# Mutations in an antibody Fv modelled against a DUF2007 domain-containing protein

The target is a DUF2007 domain-containing protein from Cytophagales.

Target sequence: MGNWVTVFKEKDRMRAELLKNELENNNIETVILDKVDHNYPVLGIVEIKVLESQKTLAEQIINDFRIDD

Starting Fv, numbered sequentially along the heavy (H:) and light (L:) chains: VH: QVQLVQSGAEVKKPGSSVKVSCKASGYTPTPILINWVRQAPGQGLEWMGEIALESGGTYYNEKFKAKATITADKSTSTAYMELSSLRSEDTAVYYCARNSLLDSLLLVYWGQGTTVTVSS VL: DIQMTQSPSSLSASVGDRVTITCRASQDIENSLNWYQQKPGKAPKLLIYYTSWLQSGVPSRFSGSGSGTDFTFTISSLQPEDIATYFCQQFNDFLLTFGGGTKVEIK

Backbone model:
Amino acid sequence: MGNWVTVFKEKDRMRAELLKNELENNNIETVILDKVDHNYPVLGIVEIKVLESQKTLAEQIINDFRIDD
Amino acid sequence: QVQLVQSGAEVKKPGSSVKVSCKASGYTPTPILINWVRQAPGQGLEWMGEIALESGGTYYNEKFKAKATITADKSTSTAYMELSSLRSEDTAVYYCARNSLLDSLLLVYWGQGTTVTVSS
Amino acid sequence: DIQMTQSPSSLSASVGDRVTITCRASQDIENSLNWYQQKPGKAPKLLIYYTSWLQSGVPSRFSGSGSGTDFTFTISSLQPEDIATYFCQQFNDFLLTFGGGTKVEIK
């Protein structure tokens, strides 16, 4: 029904899952895509995708979730 | 208050090796991924590879795999990069950079750079 | 490898001018693009991540846009302290690559 877009990338699966839970608690359907590279040590690249129609809401939630470095 | 402090400048002869260090400090609730980036004089930036300080796991840019060896000492929170068989084209500033506390692919914290000069 | 082609390689502009820098990726990188500022003798500084989000503490005159393969970085009103080289950088896959840089000078 719409395109899935990446709104977050992370090498730590646990952190990606915390954000996914936050998005789903706000009724944003999310997909985690785990990119595996055989030569990458213990961490892959985990992408969080949402439907493009929910991108703006997702960005707002991600900004509120983020701890500023 | 994340900080990366690199070892000082090096002047080396062709054929020798050099080991650059990068000490990470500050509170860090997330895995520390130290990235190495080089910048030859007057040129752009090239990503060389990364290391996870906790596990010692590495991932290299294939271009630099024969030139560079990246290691870590987690007890001192220090990453190292050793460059072997130095040649004049290895003259560059070598930066270490650390991922963001939120996104592990965003290079937010940078060391001051280590200049390595290889003169014949 | 994802090649990043950045243009122009250098430019000169007056204080207050709008400055535009472009990057083109050799393949679709969605929104996985960052912009860095590097002043002479200093490490790069992240300004913009995920194409358009400003890093904390970055003035609002800096902005980014684009998607897929074509990306634009804009300084809406150039200031003297913006003299620097600017780099784009993709993070779509494990191998990070940078654009060649754009040196910005004041006339």

All structures and effects described here are computed predictions, and binding has not been measured.

## The CDR-H3 tip and the strand around Lys9

Step 1 is H:L102W in CDR-H3. The leucine rests against Phe8 and Arg66 of the target (whose residues carry no prefix), and its backbone hydrogen-bonds to Arg15. The mutation is predicted to be helpful, and the result becomes the working design. The tryptophan keeps the backbone bond and reaches Ile67, while H:Tyr109 gains a hydrogen bond to Asp69. The larger ring probably covers more of the target's C-terminal loop.

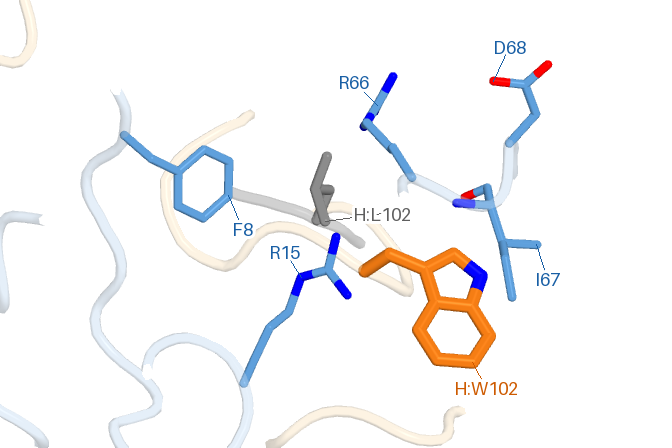
H:L102W beside Phe8, Arg15, Arg66 and Ile67, with the old side chain in gray, the new one in orange and target residues in blue. In every panel, a dashed line is a polar contact in that particular model; the description keeps to bonds found in a majority of the models.

Step 2, L:S32Y, replaces a CDR-L1 serine that hydrogen-bonds to Lys9. It is predicted to be harmless but brings no gain, so the serine stays. The ring lies against Lys9, but L:Glu30 and L:Tyr50 lose their hold on the same strand, perhaps offsetting the added packing.

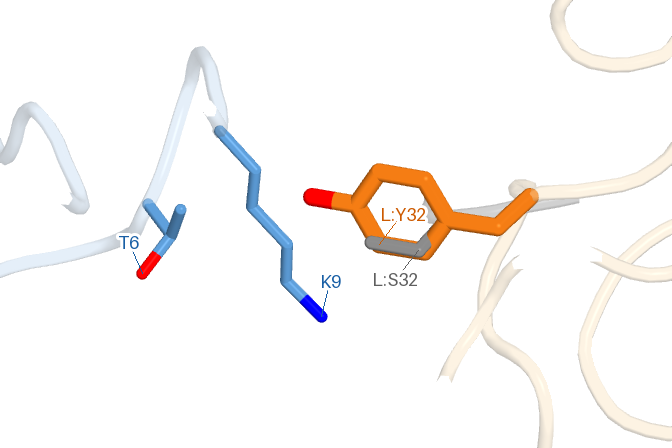
L:S32Y with Thr6 and Lys9.

Step 3 combines H:L105N + L:S56T + L:F94S. H:Leu105 touches Lys9 and Lys11, L:Ser56 touches Asp68, and L:Phe94 covers Asp37, Tyr40, Gly44 and Ile45. The set is predicted to be neutral and is not kept. The asparagine hydrogen-bonds to the Lys9 backbone, the threonine only grazes Asp68, and the new serine retains just Tyr40. The new bond may compensate for lost packing, but the effects cannot be separated.

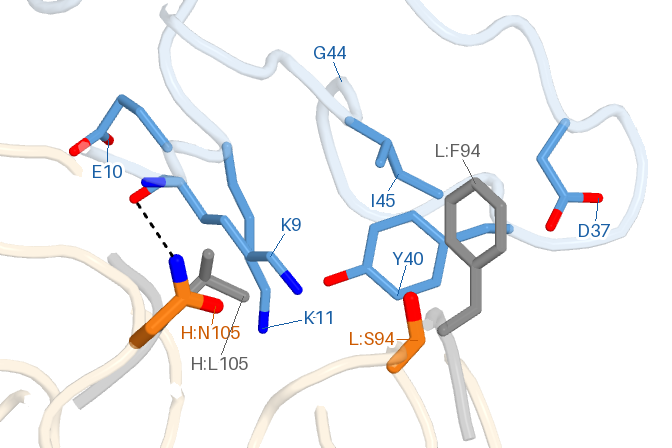
L:F94S and H:L105N with Lys9, Lys11, Asp37, Tyr40 and Ile45.

Step 4, H:W102R, exchanges the ring that contacts Ile67 for a positive side chain. The prediction is essentially unchanged, and tryptophan remains. Arginine preserves the backbone bond to Arg15, forms a salt bridge with Glu59, touches Ile62 and hydrogen-bonds to Asn63 and the Val7 backbone. This site seems to accept either aromatic packing or a long polar reach to the helix.

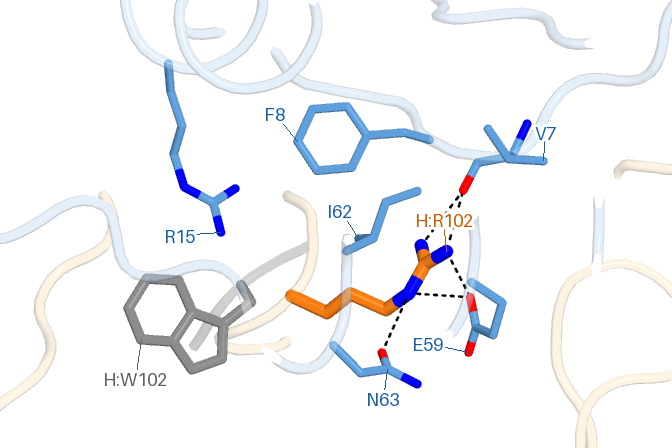
H:W102R with Val7, Arg15, Glu59, Ile62 and Asn63, the old binder laid onto the new pose.

Step 5 is L:N31T, at a CDR-L1 asparagine that only brushes Thr6 and Glu59. Predicted to be harmless, it leaves the working design as it is. Threonine makes no lasting contact, and there was probably little to lose here.

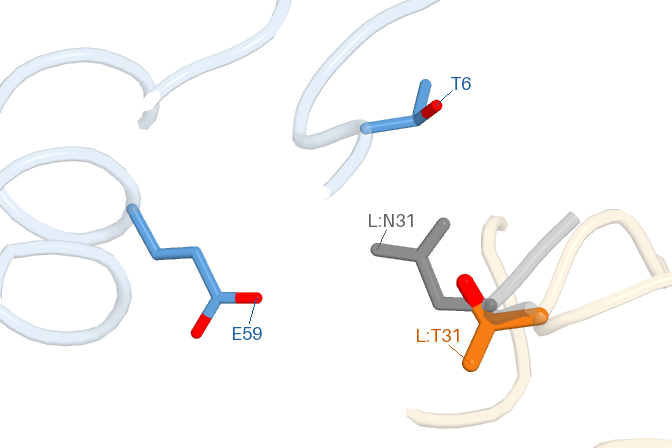
L:N31T with Thr6 and Glu59.

## Around Lys9, Lys11 and Tyr40

Step 6, H:E50I, removes a CDR-H2 glutamate that forms a salt bridge with Lys11 and both touches and hydrogen-bonds to Tyr40. This is predicted to be harmful and is discarded. The complex can no longer be modelled reliably, so no new contacts can be described. Isoleucine can supply neither polar interaction, which is a likely cause.

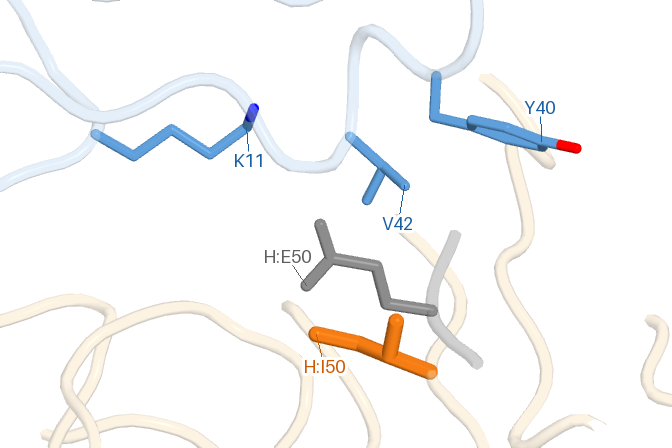
H:E50I with Lys11, Tyr40 and Val42.

In step 7, L:Y50V shortens a CDR-L2 tyrosine that lies against Phe8 and hydrogen-bonds to the Lys9 backbone. The change is predicted to be harmless, without improving on the working design. Valine holds no stable contact, but L:Asn31 and L:Tyr49 gain hydrogen bonds to Glu59 and Asn63. These helix contacts may make up the loss.

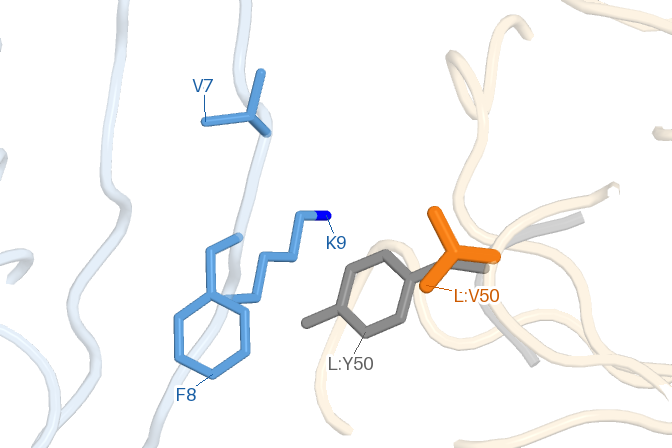
L:Y50V with Val7, Phe8 and Lys9.

Step 8, L:F91I, alters a CDR-L3 ring that leans on Lys9. Its predicted effect is neutral, and it is not adopted. Isoleucine scarcely reaches the lysine, suggesting that the ring's packing is dispensable.

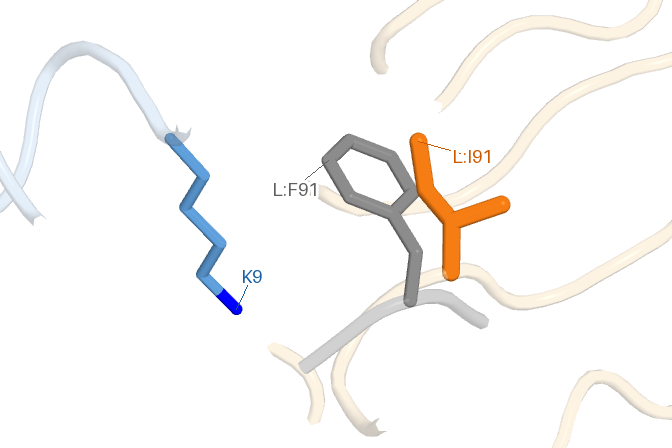
L:F91I with Lys9.

Step 9 introduces H:S100H + H:S104F + L:S56Q. H:Ser100 hydrogen-bonds to Asp69, and L:Ser56 touches Asp68. H:Ser104 sits against Lys11 and hydrogen-bonds to Glu10 and the Lys11 backbone. Together the mutations are predicted to be very harmful, and they are dropped. No dependable binding mode emerges. Two rings in place of small serines may crowd CDR-H3, though no single mutation can be blamed.

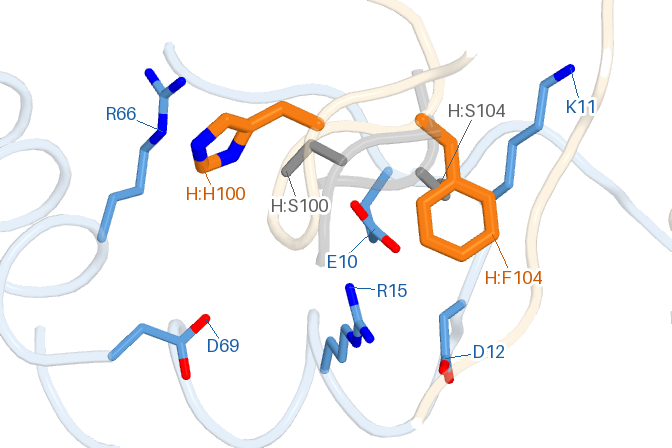
H:S104F and H:S100H with Glu10, Lys11, Arg15 and Asp69.

Step 10, H:E50D, shortens the glutamate that spans Lys11 and Tyr40 while preserving its charge. Aspartate is predicted to be harmful, so glutamate stays. The Lys11 salt bridge survives, but both this residue and H:Tyr59 lose Tyr40. Taken with the isoleucine result, this suggests that the position needs length as well as charge.

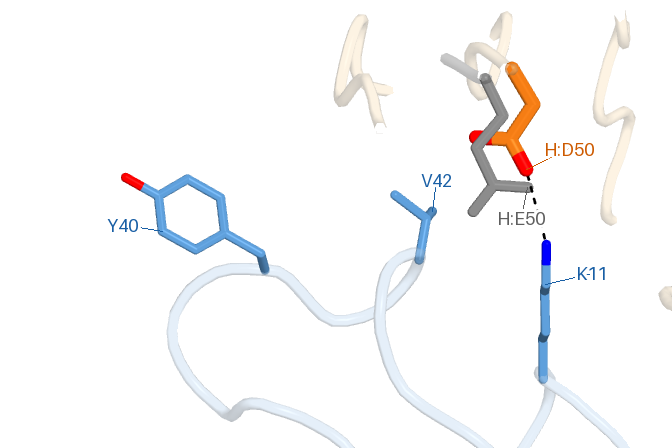
H:E50D with Lys11, Tyr40 and Val42.

Step 11, L:F91E, puts an acid in place of the ring beside Lys9. It is predicted to make no real difference and is set aside. Like isoleucine, glutamate makes only marginal contact with the lysine. A nearby opposite charge does not guarantee a salt bridge.

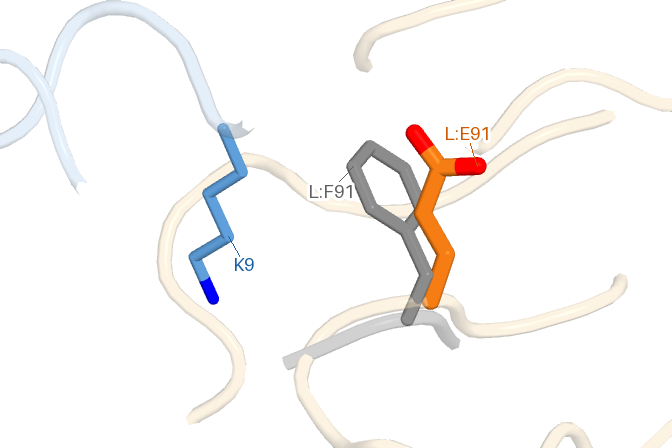
L:F91E with Lys9.

Step 12 is H:S104L, at the serine bonded to Glu10 and the Lys11 backbone. The mutation is predicted to be harmless, though no better, and is not retained. Leucine gives up those bonds and settles against Lys11 and Arg15. Packing along their aliphatic stems may compensate, so added size alone need not explain step 9.

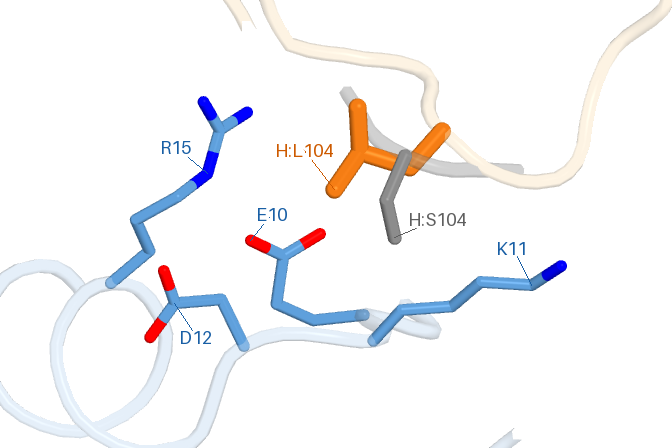
H:S104L with Glu10, Lys11 and Arg15.

Step 13, H:Y59W, enlarges a CDR-H2 ring that contacts Tyr40. The predicted outcome is neutral, leaving tyrosine in place. Tryptophan adds Leu43, but H:Pro31, H:Leu33 and L:Phe94 lose Asp12, Lys11 and Ile45, respectively. The gain and losses may cancel.

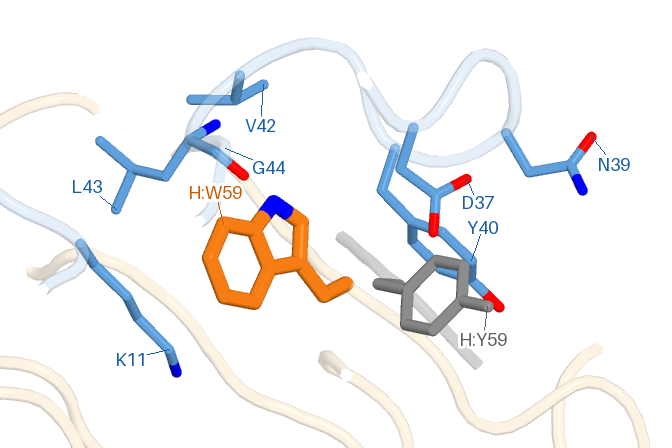
H:Y59W with Lys11, Tyr40 and Leu43.

## CDR-H3 between Glu10 and the C-terminal loop

Step 14, H:D103N, neutralizes an aspartate that touches Phe8 and lies close to the like-charged Glu10. It is predicted to be very helpful and joins H:L102W in the working design. Asparagine hydrogen-bonds to the Lys9 backbone, while H:Tyr59 and L:Gln55 gain bonds to Asp37 and Asp69. The amide probably relieves repulsion and supplies a hydrogen-bond donor with almost no change in size.

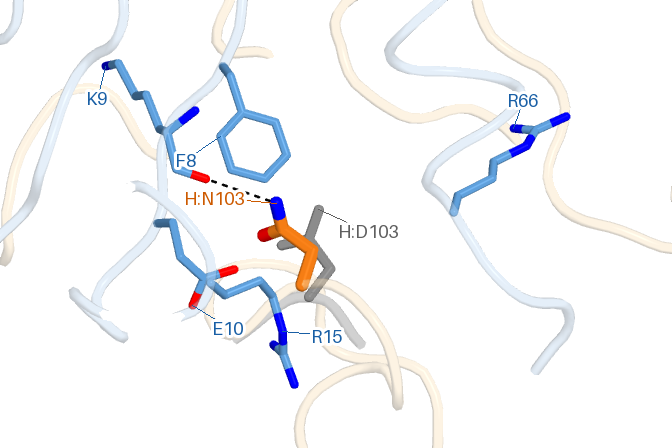
H:D103N with Phe8, Lys9 and Glu10.

Step 15 is H:L101I. The leucine touches Ile67 and Asp69, and its backbone bonds to Arg15 and Asp69. Isoleucine is predicted to be harmless but offers no advantage, so it is not carried forward. It keeps these contacts and adds Asp68, while H:Trp102 shifts from Ile67 to Arg15, Ile62 and Phe65. The preserved backbone bonds may matter more than side-chain branching.

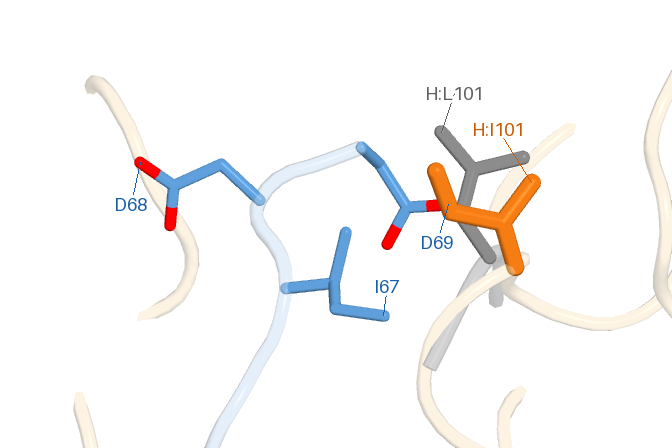
H:L101I with Ile67, Asp68 and Asp69.

## The Tyr40 loop and the Lys9–Lys11 segment

Step 16 combines L:Y50D + L:D93W + L:F94W. L:Tyr50 now touches Val7, and L:Asp93 skims Lys35 and Ile45. L:Phe94 spreads across Lys35, Val36, Asp37, Tyr40, Gly44 and Ile45. This set is predicted to be strongly harmful and is rejected. The aspartate finds no stable partner, L:Trp93 meets Val36 and Asp37, and L:Trp94 meets Asp37, Leu43 and Gly44. H:Glu50 loses Tyr40, and H:Leu33 loses Leu43. The adjacent tryptophans may shift the target loop away from the heavy chain, although the aspartate could also contribute.

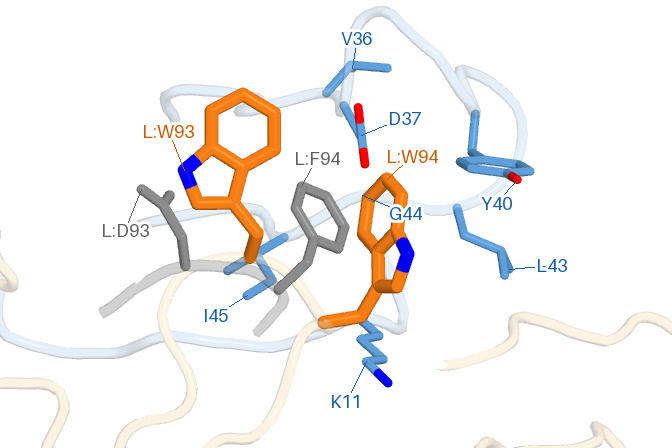
L:F94W and L:D93W with Val36, Asp37, Tyr40, Leu43 and Gly44.

Step 17, H:L105K, replaces the leucine nestled among Lys9, Glu10, Lys11 and Ile45. The prediction is that lysine is very harmful, and it is not kept. The docked arrangement becomes too uncertain to interpret. A positive charge between two target lysines is the likely problem, since the uncharged asparagine was tolerated within step 3.

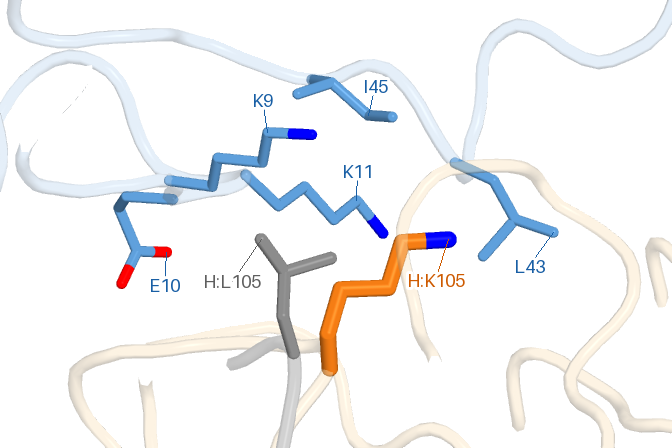
H:L105K with Lys9, Glu10, Lys11 and Ile45.

Step 18 is H:P31F + H:T58L + H:L105Q. The CDR-H1 proline touches Asp12, the CDR-H2 threonine grazes Asn39 and Tyr40, and the leucine contacts Lys9, Glu10, Lys11 and Ile45. The combination is predicted to be helpful and becomes the working design. H:Phe31 covers Lys11 and Asp12, H:Leu58 meets Tyr40, and H:Gln105 retains only Lys9. H:Glu50 trades Tyr40 for packing with Lys11 and Leu43, while the framework residue H:Tyr60 picks up Tyr40. Broader coverage of the two target loops may explain the gain, but no mutation is isolated.

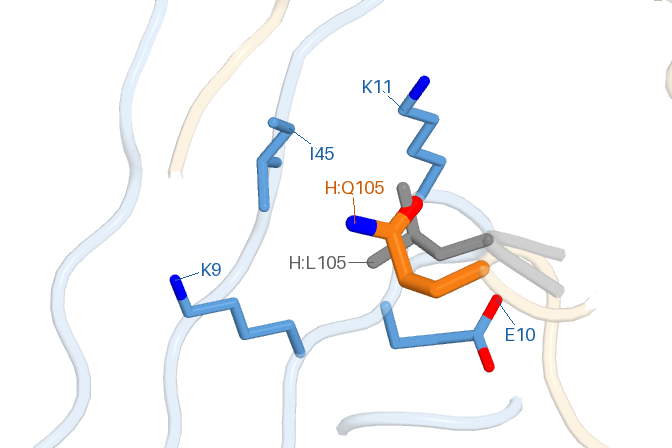
H:L105Q with Lys9, Glu10, Lys11 and Ile45.

## The resulting interface

The best design carries H:P31F + H:T58L + H:L102W + H:D103N + H:L105Q, with an unchanged light chain. It is predicted to be far better than the start, and its interface is modelled with confidence.

Final sequence: VH: QVQLVQSGAEVKKPGSSVKVSCKASGYTPTFILINWVRQAPGQGLEWMGEIALESGGLYYNEKFKAKATITADKSTSTAYMELSSLRSEDTAVYYCARNSLWNSQLLVYWGQGTTVTVSS VL: DIQMTQSPSSLSASVGDRVTITCRASQDIENSLNWYQQKPGKAPKLLIYYTSWLQSGVPSRFSGSGSGTDFTFTISSLQPEDIATYFCQQFNDFLLTFGGGTKVEIK

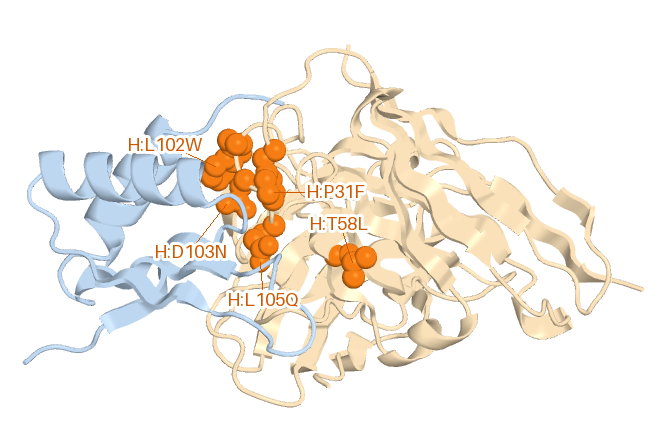
The final complex, with the target in pale blue, the binder in pale orange and side chains that differ from the start as orange spheres.

The predictions favor a CDR-H3 that follows the target from Phe8 to Lys11 and anchors its backbone on Arg15. The largest predicted gain comes from a neutral amide at H:103, which bonds to the Lys9 backbone and, in the final model, to Glu10. H:102 favors a large side chain, either tryptophan against Phe8, Ile62, Arg66 and Ile67 or, about equally, arginine reaching Glu59. H:105 accepts the uncharged residues tried, although the amides appear only in combinations.

At Lys11, the predictions favor a full-length glutamate at H:50. They also favor keeping Tyr40 engaged, whether by that glutamate or, as in the final model, by H:Leu58, H:Tyr59 and neighboring framework residues. L:Phe94 covers the adjacent stretch from Lys35 to Ile45. The single mutations at L:31, L:32, L:50, L:91, H:59, H:101 and H:104 change little, even where they remove modelled contacts.

The predictions disfavor an acid at H:103 beside Glu10, a positive charge at H:105 between Lys9 and Lys11, and a shorter or nonpolar residue at H:50. Paired bulky substitutions at H:100 and H:104, or at L:93 and L:94, also warrant caution, though each pair is seen only alongside a third mutation.